Designing a nanobody against zebrafish lrrc39

The target is leucine-rich repeat-containing protein 39 (lrrc39) from Danio rerio.

Target sequence: MTGVTVCCGTVNSIKALWETRIKKTKDDLKKEKEQKDRRAVGRLTGAWEDRIILAKLKEKIVTEEGRVILRIEKEEWKTLPPALVQLSQIQEWQLHRIGLQRIPRFISSFQSLIVLDLSRNSVTEIPKEIGKLTRLRELLLSYNRVSYVPEELGCCENLEKLELAMNRDLDELPTQLSNLKKLSHLDLSMNQFTTIPDCVVNLPSLEWLDMGSNILETLPDNIHRMEKLHTLWLPRNELEYLPDNISRMKSLDTLVLSKNKLRDIPPLMEGMSNLRFVNFRDNPLTYDVTLPDLNEDVEEEENDREMFGREFMNFYIQEARKRGSQNFTSVLNVMLEGVSETA

Starting nanobody, numbered sequentially rather than by an antibody scheme: EVQVVESGGGLVQPGGSLRLSCAASGFTFSRYSYAMAWYRQAPGNQHERVAIITSGGSTTYPDSVKGRFTISRDNAKNTGYLQMNSLKSEDTAVYYCAARYWGEGYRPEYDYWGQGTQVTVSS

This is the structural model for those sequences.
């Protein structure tokens, strides 16, 4: 009835599993006897295995421009062996596409570490011990499976660059991240953020932010608190409008808003003198505008300037004022006409 | 092929409750990172997102429904839900389920929309 054959299929499969277990038990007992007979040599064998693994790790160490780097790429290391602690002088880990599943807790022994680059692995967790790495300047964990950032990351007081792009379950950050007084570069693209977290807005030194390919619907009204931000990437979100305070972002040089749901452009953005690059492509802006008569002199490549650049932005704002006034006047005339006539 | 299908709509009196379901097929929730959202559209209006749940479990609601609507999902059943309480006449609309999943790397996002289910709130 509920002789449900889960994964093995038959009663004989269950017996086969038990027989396999019995054999393993016999093999273990034989191994145990051999280990007892070689007890003193067994300790030397363990030290020999550590020596072999350490030698393999030493082959992965390179020195470039005075930095000691552990570099492993496209070689399977799902975990890192504890013997690695004997090389705690390493200043950079460059471990790419090695299938790493965890950052080891012994990471705290690497007090000289400046760059921790674990991009394109299978890391699911940043251990709290990360907070002991007070010399760390760069933490690169893009293309992993991190879903939670520990508050202890806020203790990495010298951190300048944090990349967490394509950690596709990541949707929030700890408030303590705002303690990173030197953080200037933050990549949170290709995640599942629905807002720009307050801790990000409160980063005092942030200059470059990428939150593209998230699910942002709005931007915070206090976005202008990011006084040093010069580059803001927000393509492929669900933004419907921009807060007026975006015009107060005095340092903003580059603003990418392509592939959103924007209906309008805040008029005060006309005054953003430092804004050199702005991209509104693929937004359902209320008014359909085309840059005037210069099109006769433009090459095919200049047709790509539509919805892009300050010239388009300023022209759109001016046209929106004109058409908005005309539309308002027309609506008022229709309302007055309706009032003076039977409906 | 990936499809999402809404159900659970209907006629309800003001103050009432409805639970909408969104069944997905051709797509396994437990294998992929995805977000699920509910949108609504009343005649003459544009789509309004009324709830979203991320793969990490975070939920977001606009002020118009916050406190009254709750989005949830059951990954084992490939089904999402929208619990709607304290319904008002303003909630009358066609409700659409949408799913987005994140492919590997910088691949384009995919959006899947259902055909919609009507919710009518009237006395």
């Amino acid at each position: 009835m509920t002789g449900v054959t889960v994964c093995c299929g038959t009663v004989n499969s269950i017996k086969a599993l038990w027989e396999t277990r019995i054999k393993k038990t016999k093999d273990d007992l034989k191994k145990e006897k051999e280990q007892k007979d070689r007890r003193a040599v067994g300790r030397l064998t363990g030290a020999w295995e550590d020596r072999i693994i350490l030698a393999k790790l030493k082959e992965k160490i390179v020195t470039e421009e005075g930095r000691v780097i552990l570099r492993i790429e496209k070689e399977e290391w799902k975990t890192l062996p504890p013997a690695l602690v004997q090389l705690s002088q390493i200043q950079e880990w460059q471990l790419h596409r090695i299938g790493l599943q965890r950052i080891p807790r012994f990471i705290s022994s690497f007090q000289s570490l400046i760059v921790l680059d674990l991009s394109r692995n299978s890391v699911t967790e940043i251990p709290k011990e990360i907070g002991k790495l007070t010399r760390l300047r760069e933490l690169l964990l893009s293309y992993n499976r991190v879903s939670y950032v520990p508050e202890e990351l806020g203790c990495c007081e010298n951190l300048e660059k944090l990349e967490l792009a394509m950690n596709r379950d990541l949707d929030e950050l700890p408030t303590q991240l705002s303690n990173l007084k030197k953080l200037s570069h933050l990549d949170l693209s290709m995640n599942q953020f629905t807002t720009i977290p307050d801790c990000v807005v409160n980063l005092p030194s942030l200059e470059w932010l990428d939150m593209g390919s998230n699910i942002l619907e709005t931007l915070p009204d206090n976005i202008h608190r990011m006084e040093k931000l010069h580059t803001l990437w927000l393509p492929r979100n669900e933004l419907e409008y921009l807060p007026d305070n975006i015009s107060r972002m005095k340092s903003l040089d580059t603003l990418v808003l392509s592939k959103n749901k924007l209906r309008d452009i805040p008029p005060l953005m006309e005054g953003m003198s430092n804004l050199r690059f702005v991209n509104f492509r693929d937004n359902p802006l209320t008014y359909d505008v085309t840059l005037p008569d210069l099109n006769e002199d433009v090459e095919e490549e200049e047709n790509d300037r539509e919805m892009f650049g300050r010239e388009f932005m300023n022209f759109y704002i001016q046209e929106a004022r004109k058409r908005g006034s005309q539309n308002f006047t027309s609506v008022l005339n229709v309302m007055l006409e309706g009032v003076s006539e039977t409906a | 092929e990936v499809q999402v299908v809404e159900s659970g709509g209907g006629l309800v009196q003001p103050g009432g409750s409805l639970r909408l379901s969104c069944a997905a097929s051709g797509f396994t929730f437990s294998r992929y990172s995805y977000a699920m959202a509910w949108y609504r559209q009343a005649p003459g209006n544009q789509h309004e997102r009324v709830a979203i749940i991320t793969s990490g479990g975070s939920t977001t609601y606009p002020d118009s429904v916050k406190g009254r609507f709750t989005i949830s999902r059951d990954n084992a059943k490939n089904t999402g839900y929208l619990q709607m309480n304290s319904l008002k006449s303003e909630d009358t609309a066609v409700y659409y389920c949408a799913a987005r999943y994140w492919g590997e790397g910088y691949r384009p996002e995919y959006d899947y929309w259902g055909q919609g289910t009507q919710v009518t709130v009237s006395s």

Every structure and binding effect described here is computed, not measured.

1. What happens with two binder replacements, I to W at position 52 in CDR2 and Y to V at position 106 in CDR3? In the starting design, our first baseline, I52 rests against target I215, while Y106 lies against target M190 and hydrogen-bonds to R236. Result: The predicted effect is negative, and the baseline stays. The binder cannot be placed reliably, so its new contacts are unknown. Tryptophan may crowd its site, or valine may be too short to stand in for tyrosine, but this trial cannot separate the two.

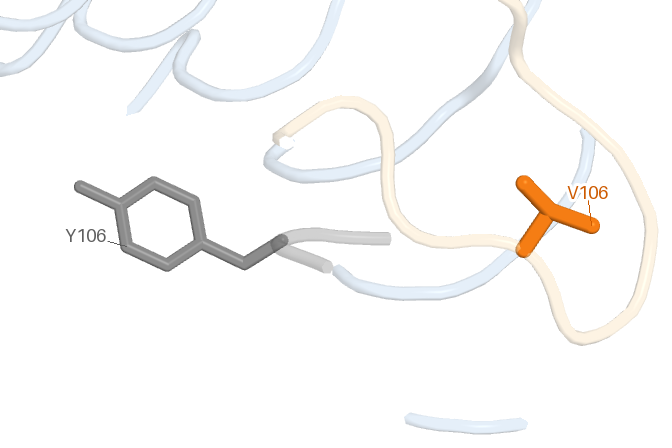
Y to V at position 106, with the old side chain gray and the new one orange; target residues, blue in other close-ups, are too distant to be drawn. Only one of the repeated predictions is pictured each time, with dashes for its possible hydrogen bonds; the text counts only contacts that most of the models share.

2. Binder T60, in CDR2, hydrogen-bonds to target T194. How does T to K at position 60 fare? Result: This variant is predicted to bind more weakly and is set aside. No dependable binding position emerges. Possibly the long, charged lysine fits poorly where a short polar side chain sat.

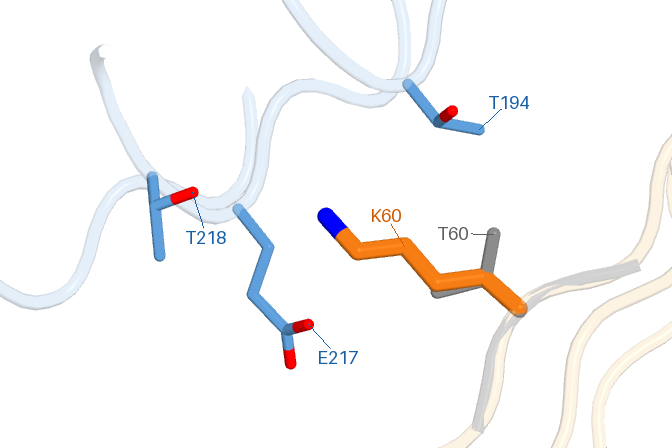
T to K at position 60, with target T194, E217 and T218.

3. What about S to D at position 30 in CDR1, together with T to N at position 60? S30 has no lasting contact with the target, and T60 has its hydrogen bond to target T194. Result: The predicted effect is roughly neutral, so the baseline stands. D30 finds no stable partner, and N60 leans against T194 without the hydrogen bond. Binder R100 gains contact with target I215, and binder W102 with target R168 and M190, to no clear benefit. The threonine's hydrogen bond appears dispensable.

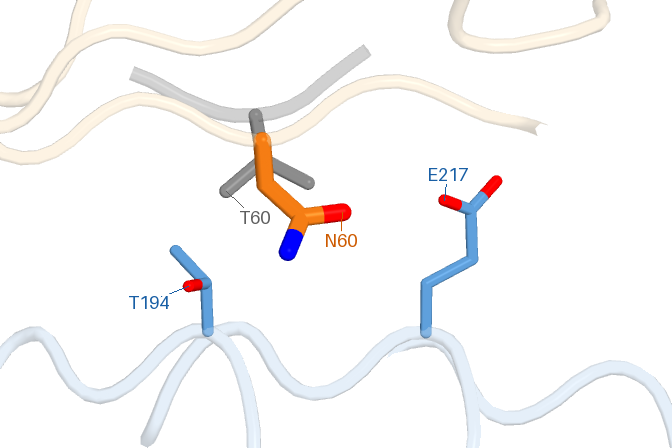
T to N at position 60, with target T194 and E217.

4. What if T to N at position 60 comes with Y to F at position 101 in CDR3? T60 hydrogen-bonds to target T194, while Y101 has no regular partner on the target. Result: Predicted binding is about the same, and neither replacement is kept. N60 again rests on T194, and F101 stays uninvolved. Binder W102 meets target R168 and binder Y106 hydrogen-bonds to the backbone of target S213, but binder D111 approaches the likewise negative target E238, which may offset those gains.

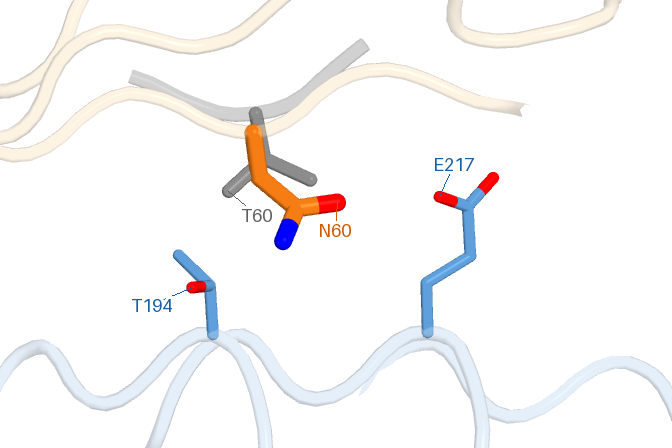
T to N at position 60, beside target T194 and E217.

5. Binder G56, in CDR2, only grazes target D169 and D171, and T60 still bonds to target T194. What follows from G to S at position 56 plus T to N at position 60? Result: The predicted effect is slightly positive, and both replacements enter the baseline. S56 hydrogen-bonds to D171 and N60 rests on T194, while the binder shifts and its S58 stops packing against D171. Since the earlier trials with N60 were neutral, the serine hydroxyl is the likelier contributor, though it is not tested alone.

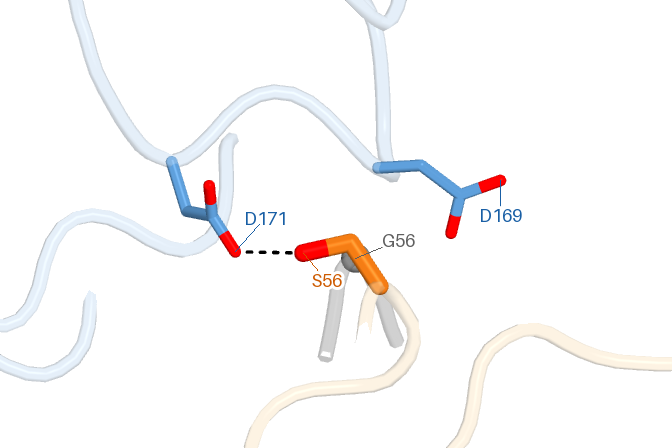
G to S at position 56, with target D169 and D171.

6. Binder S56 now hydrogen-bonds to target D171. What does S to K at position 56 do? Result: The design is predicted to bind far more tightly and becomes the baseline. The binder repositions, and K56 forms salt bridges with target D171 and E172, hydrogen-bonds to the backbone of S147, and lies along S147, D169 and D171. This replacement is made alone, so the gain belongs to it. Lysine probably suits the site because it carries a positive charge into a cluster of acidic loop residues, on a chain long enough to pack against them.

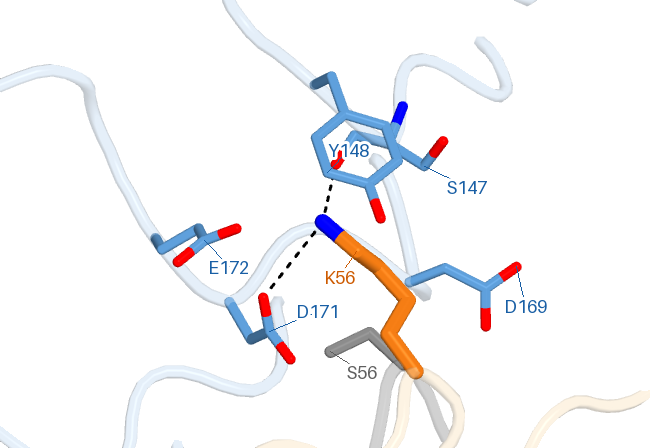
S to K at position 56, with target S147, Y148, D169, D171 and E172.

7. How does the design respond to K to G at position 56 and G to Y at position 103 in CDR3? K56 engages target S147, D169, D171 and E172, while G103 brushes target M166 and R168. Result: The predicted effect is strongly negative, and the baseline is retained. G56 hardly reaches D171, and Y103 makes no more contact than glycine did. In the shifted complex, binder E104 gains a salt bridge to target R145, but binder R100 and W102 lose packing on target I215 and N191, respectively. Removing the lysine is the likely main cost.

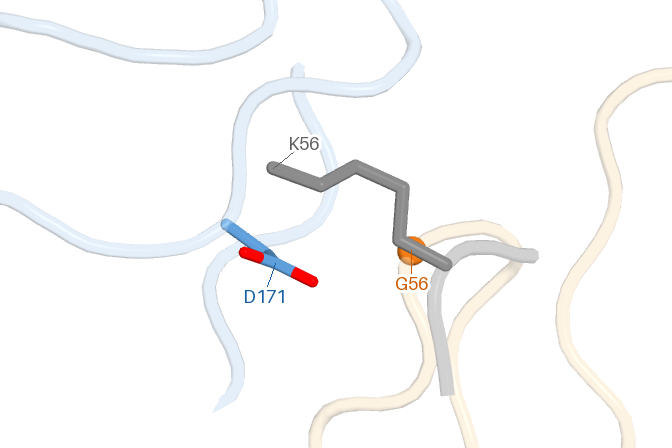
K to G at position 56, with target D171.

8. Suppose K to G at position 56 is paired with Y to V at position 101. K56 sits in the target's acidic cluster, and Y101 makes no consistent contact. Which way does the prediction go? Result: This pair is predicted to bind far more weakly and is dropped. G56 only skims target D169 and D171, and V101 has no stable partner. The binder moves, losing among other contacts the hydrogen bond from its S55 side chain to target Q192. The missing lysine again seems responsible.

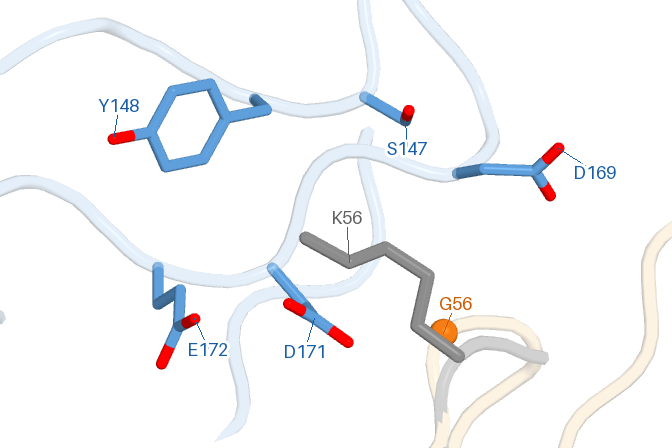
K to G at position 56, with target S147, Y148, D169, D171 and E172.

9. What comes of K to G at position 56 with A to V at position 98 in CDR3? K56 has its salt bridges to target D171 and E172, whereas A98 has no persistent contact. Result: The predicted effect is large and negative, leaving the baseline unchanged. G56 scarcely meets D171, V98 does not engage, and the binder shifts. Different companion replacements have now given the same outcome, which points to their shared loss of K56.

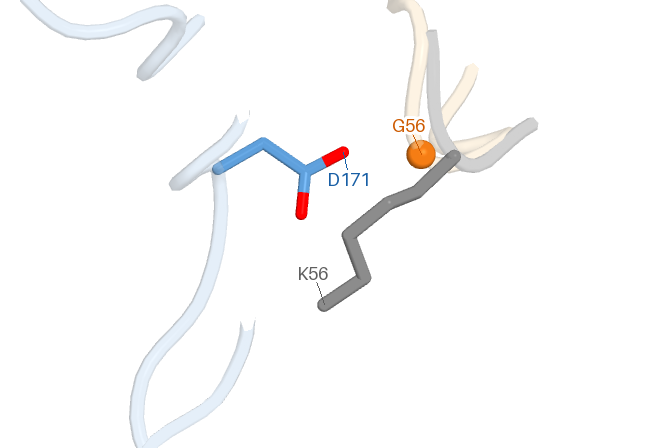
K to G at position 56, beside target D171.

10. This trial combines R to S at position 31 in CDR1, K to G at position 56 and N to R at position 60. R31 has no fixed partner, K56 contacts the target's acidic cluster, and N60 rests on target T194. What is the effect? Result: The variant is predicted to bind much more weakly and is not kept. Its placement is too uncertain to read contacts from. Losing K56 could be explanation enough, though arginine at 60 may also fit poorly, as lysine seemed to.

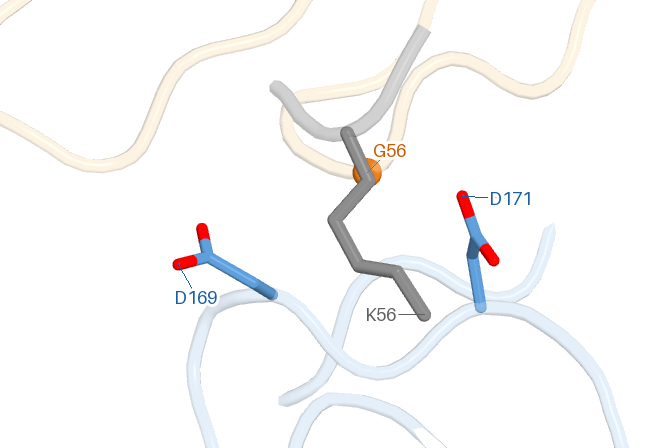
K to G at position 56, with target D169 and D171.

11. In CDR1, take T to I at position 28, F to L at position 29 and Y to D at position 32; in CDR2, add S to Y at position 55 and K to E at position 56. These CDR1 residues lack stable contacts, S55 hydrogen-bonds to target D169 and Q192, and K56 pairs with target D171 and E172. How does the combination fare? Result: The predicted effect is strongly negative, and the baseline holds. No trustworthy arrangement of the complex is found. The acidic cluster probably repels glutamate, and tyrosine may be too bulky to make serine's hydrogen bonds, but no single replacement can be blamed.

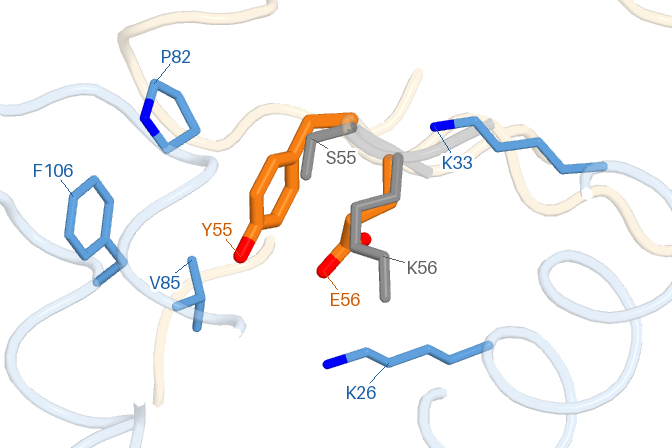
K to E at position 56 and S to Y at position 55, with target K26, K33, P82, V85 and F106.

12. In CDR1, take R to S at position 31 and Y to G at position 32; in CDR3, add G to Y at position 105, Y to G at position 106 and R to Y at position 107. In the baseline, G105 and Y106 only brush target M166, and the others have no lasting contact. How does this set fare? Result: The design is predicted to bind more tightly, and all five replacements join the baseline. The binder shifts, and Y107 settles against I22 and K26 on a target helix. Y105 grazes target L29, G106 grazes target L29 and M166, and S31 and G32 remain unengaged. Binder W102 gains a hydrogen bond to the backbone of target N191, and binder D111 no longer sits close to the like-charged target E238. An aromatic ring plausibly suits isoleucine and the hydrocarbon stem of lysine, but the credit belongs to the set.

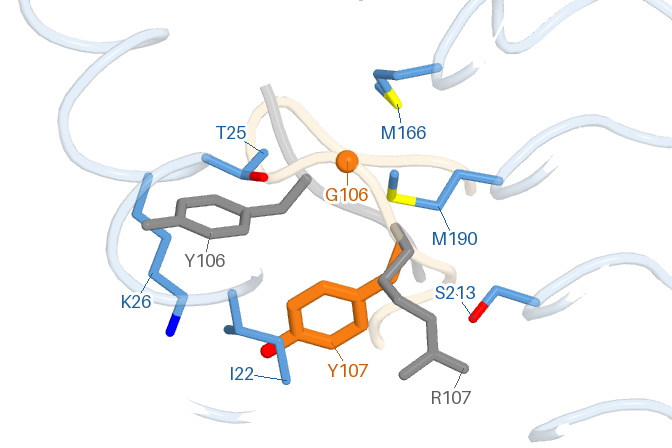
R to Y at position 107 and Y to G at position 106, with target I22, T25, K26, M166, M190 and S213.

13. Binder W102, in CDR3, lies against target R168, N191, Q192 and I215, and hydrogen-bonds to the N191 backbone and, through its own backbone, to R168. What does W to T at position 102 do? Result: The predicted effect is negative, so tryptophan stays. T102 keeps only the backbone bond to R168. As the binder moves, its framework gains some contacts, but its R100 loses the salt bridge to target E238. Threonine is probably too small to cover the surface that the indole ring spans.

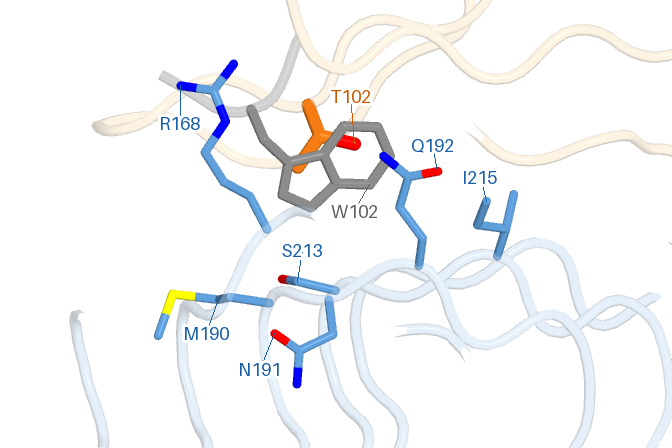
W to T at position 102, with target R168, M190, N191, Q192, S213 and I215.

14. Binder E104, in CDR3, lightly touches target L29 and R168. What does E to F at position 104 do? Result: The predicted effect is about neutral, and the replacement is not adopted. F104 merely brushes target M166 and R168, which suggests that this position is peripheral. Binder Y39 gains packing on target E238, and binder K56 recovers a salt bridge to target E172 that had lapsed, without any evident benefit.

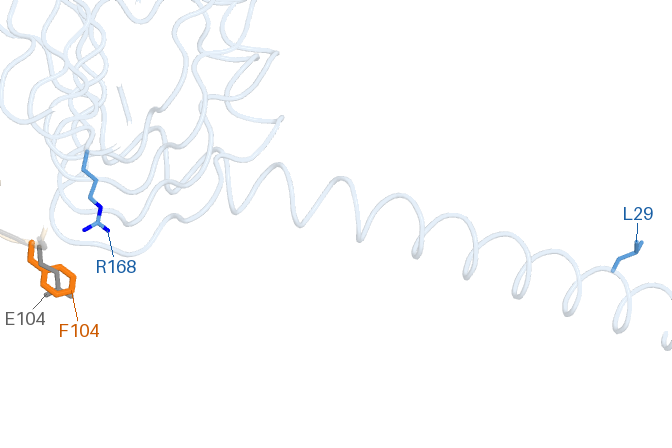
E to F at position 104, with target L29 and R168.

The best design overall is that of trial 12, carrying S31, G32, K56, N60, Y105, G106 and Y107. It is predicted to bind far more tightly than the start, with moderate confidence in the modelled interface.

Final sequence: EVQVVESGGGLVQPGGSLRLSCAASGFTFSSGSYAMAWYRQAPGNQHERVAIITSKGSTNYPDSVKGRFTISRDNAKNTGYLQMNSLKSEDTAVYYCAARYWGEYGYPEYDYWGQGTQVTVSS

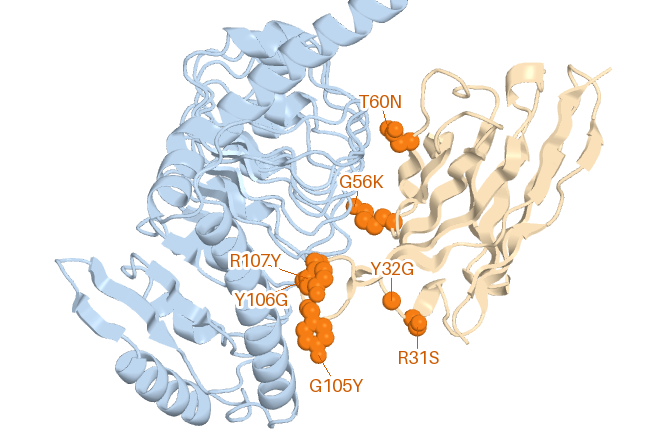
The whole final complex, with the target pale blue, the binder pale orange and the side chains that differ from the start as orange spheres.

The predictions favor, above all, a long, positive side chain at binder position 56, where lysine meets the target's acidic cluster around D171. Nearby, small hydroxyl-bearing binder residues (S33, T54, S55 and S58) hydrogen-bond to target D169 or D171. The predictions also favor a large aromatic at 102, spanning target R168, N191, Q192 and I215, and a short polar residue, threonine or asparagine, at 60. Tyrosine at 107 adds contact with the target helix, though it is supported only as part of a group.

The rest of the modelled interface is not tested residue by residue: binder I52 packs against target T194 and I215, binder R49 and R100 form salt bridges in the target's E217 and E238 patch, and binder Y39 and Q46 hydrogen-bond to target E238 and R263, respectively. The predictions argue against glycine and probably an acidic residue at 56, a long positive side chain at 60, and a small residue in place of W102.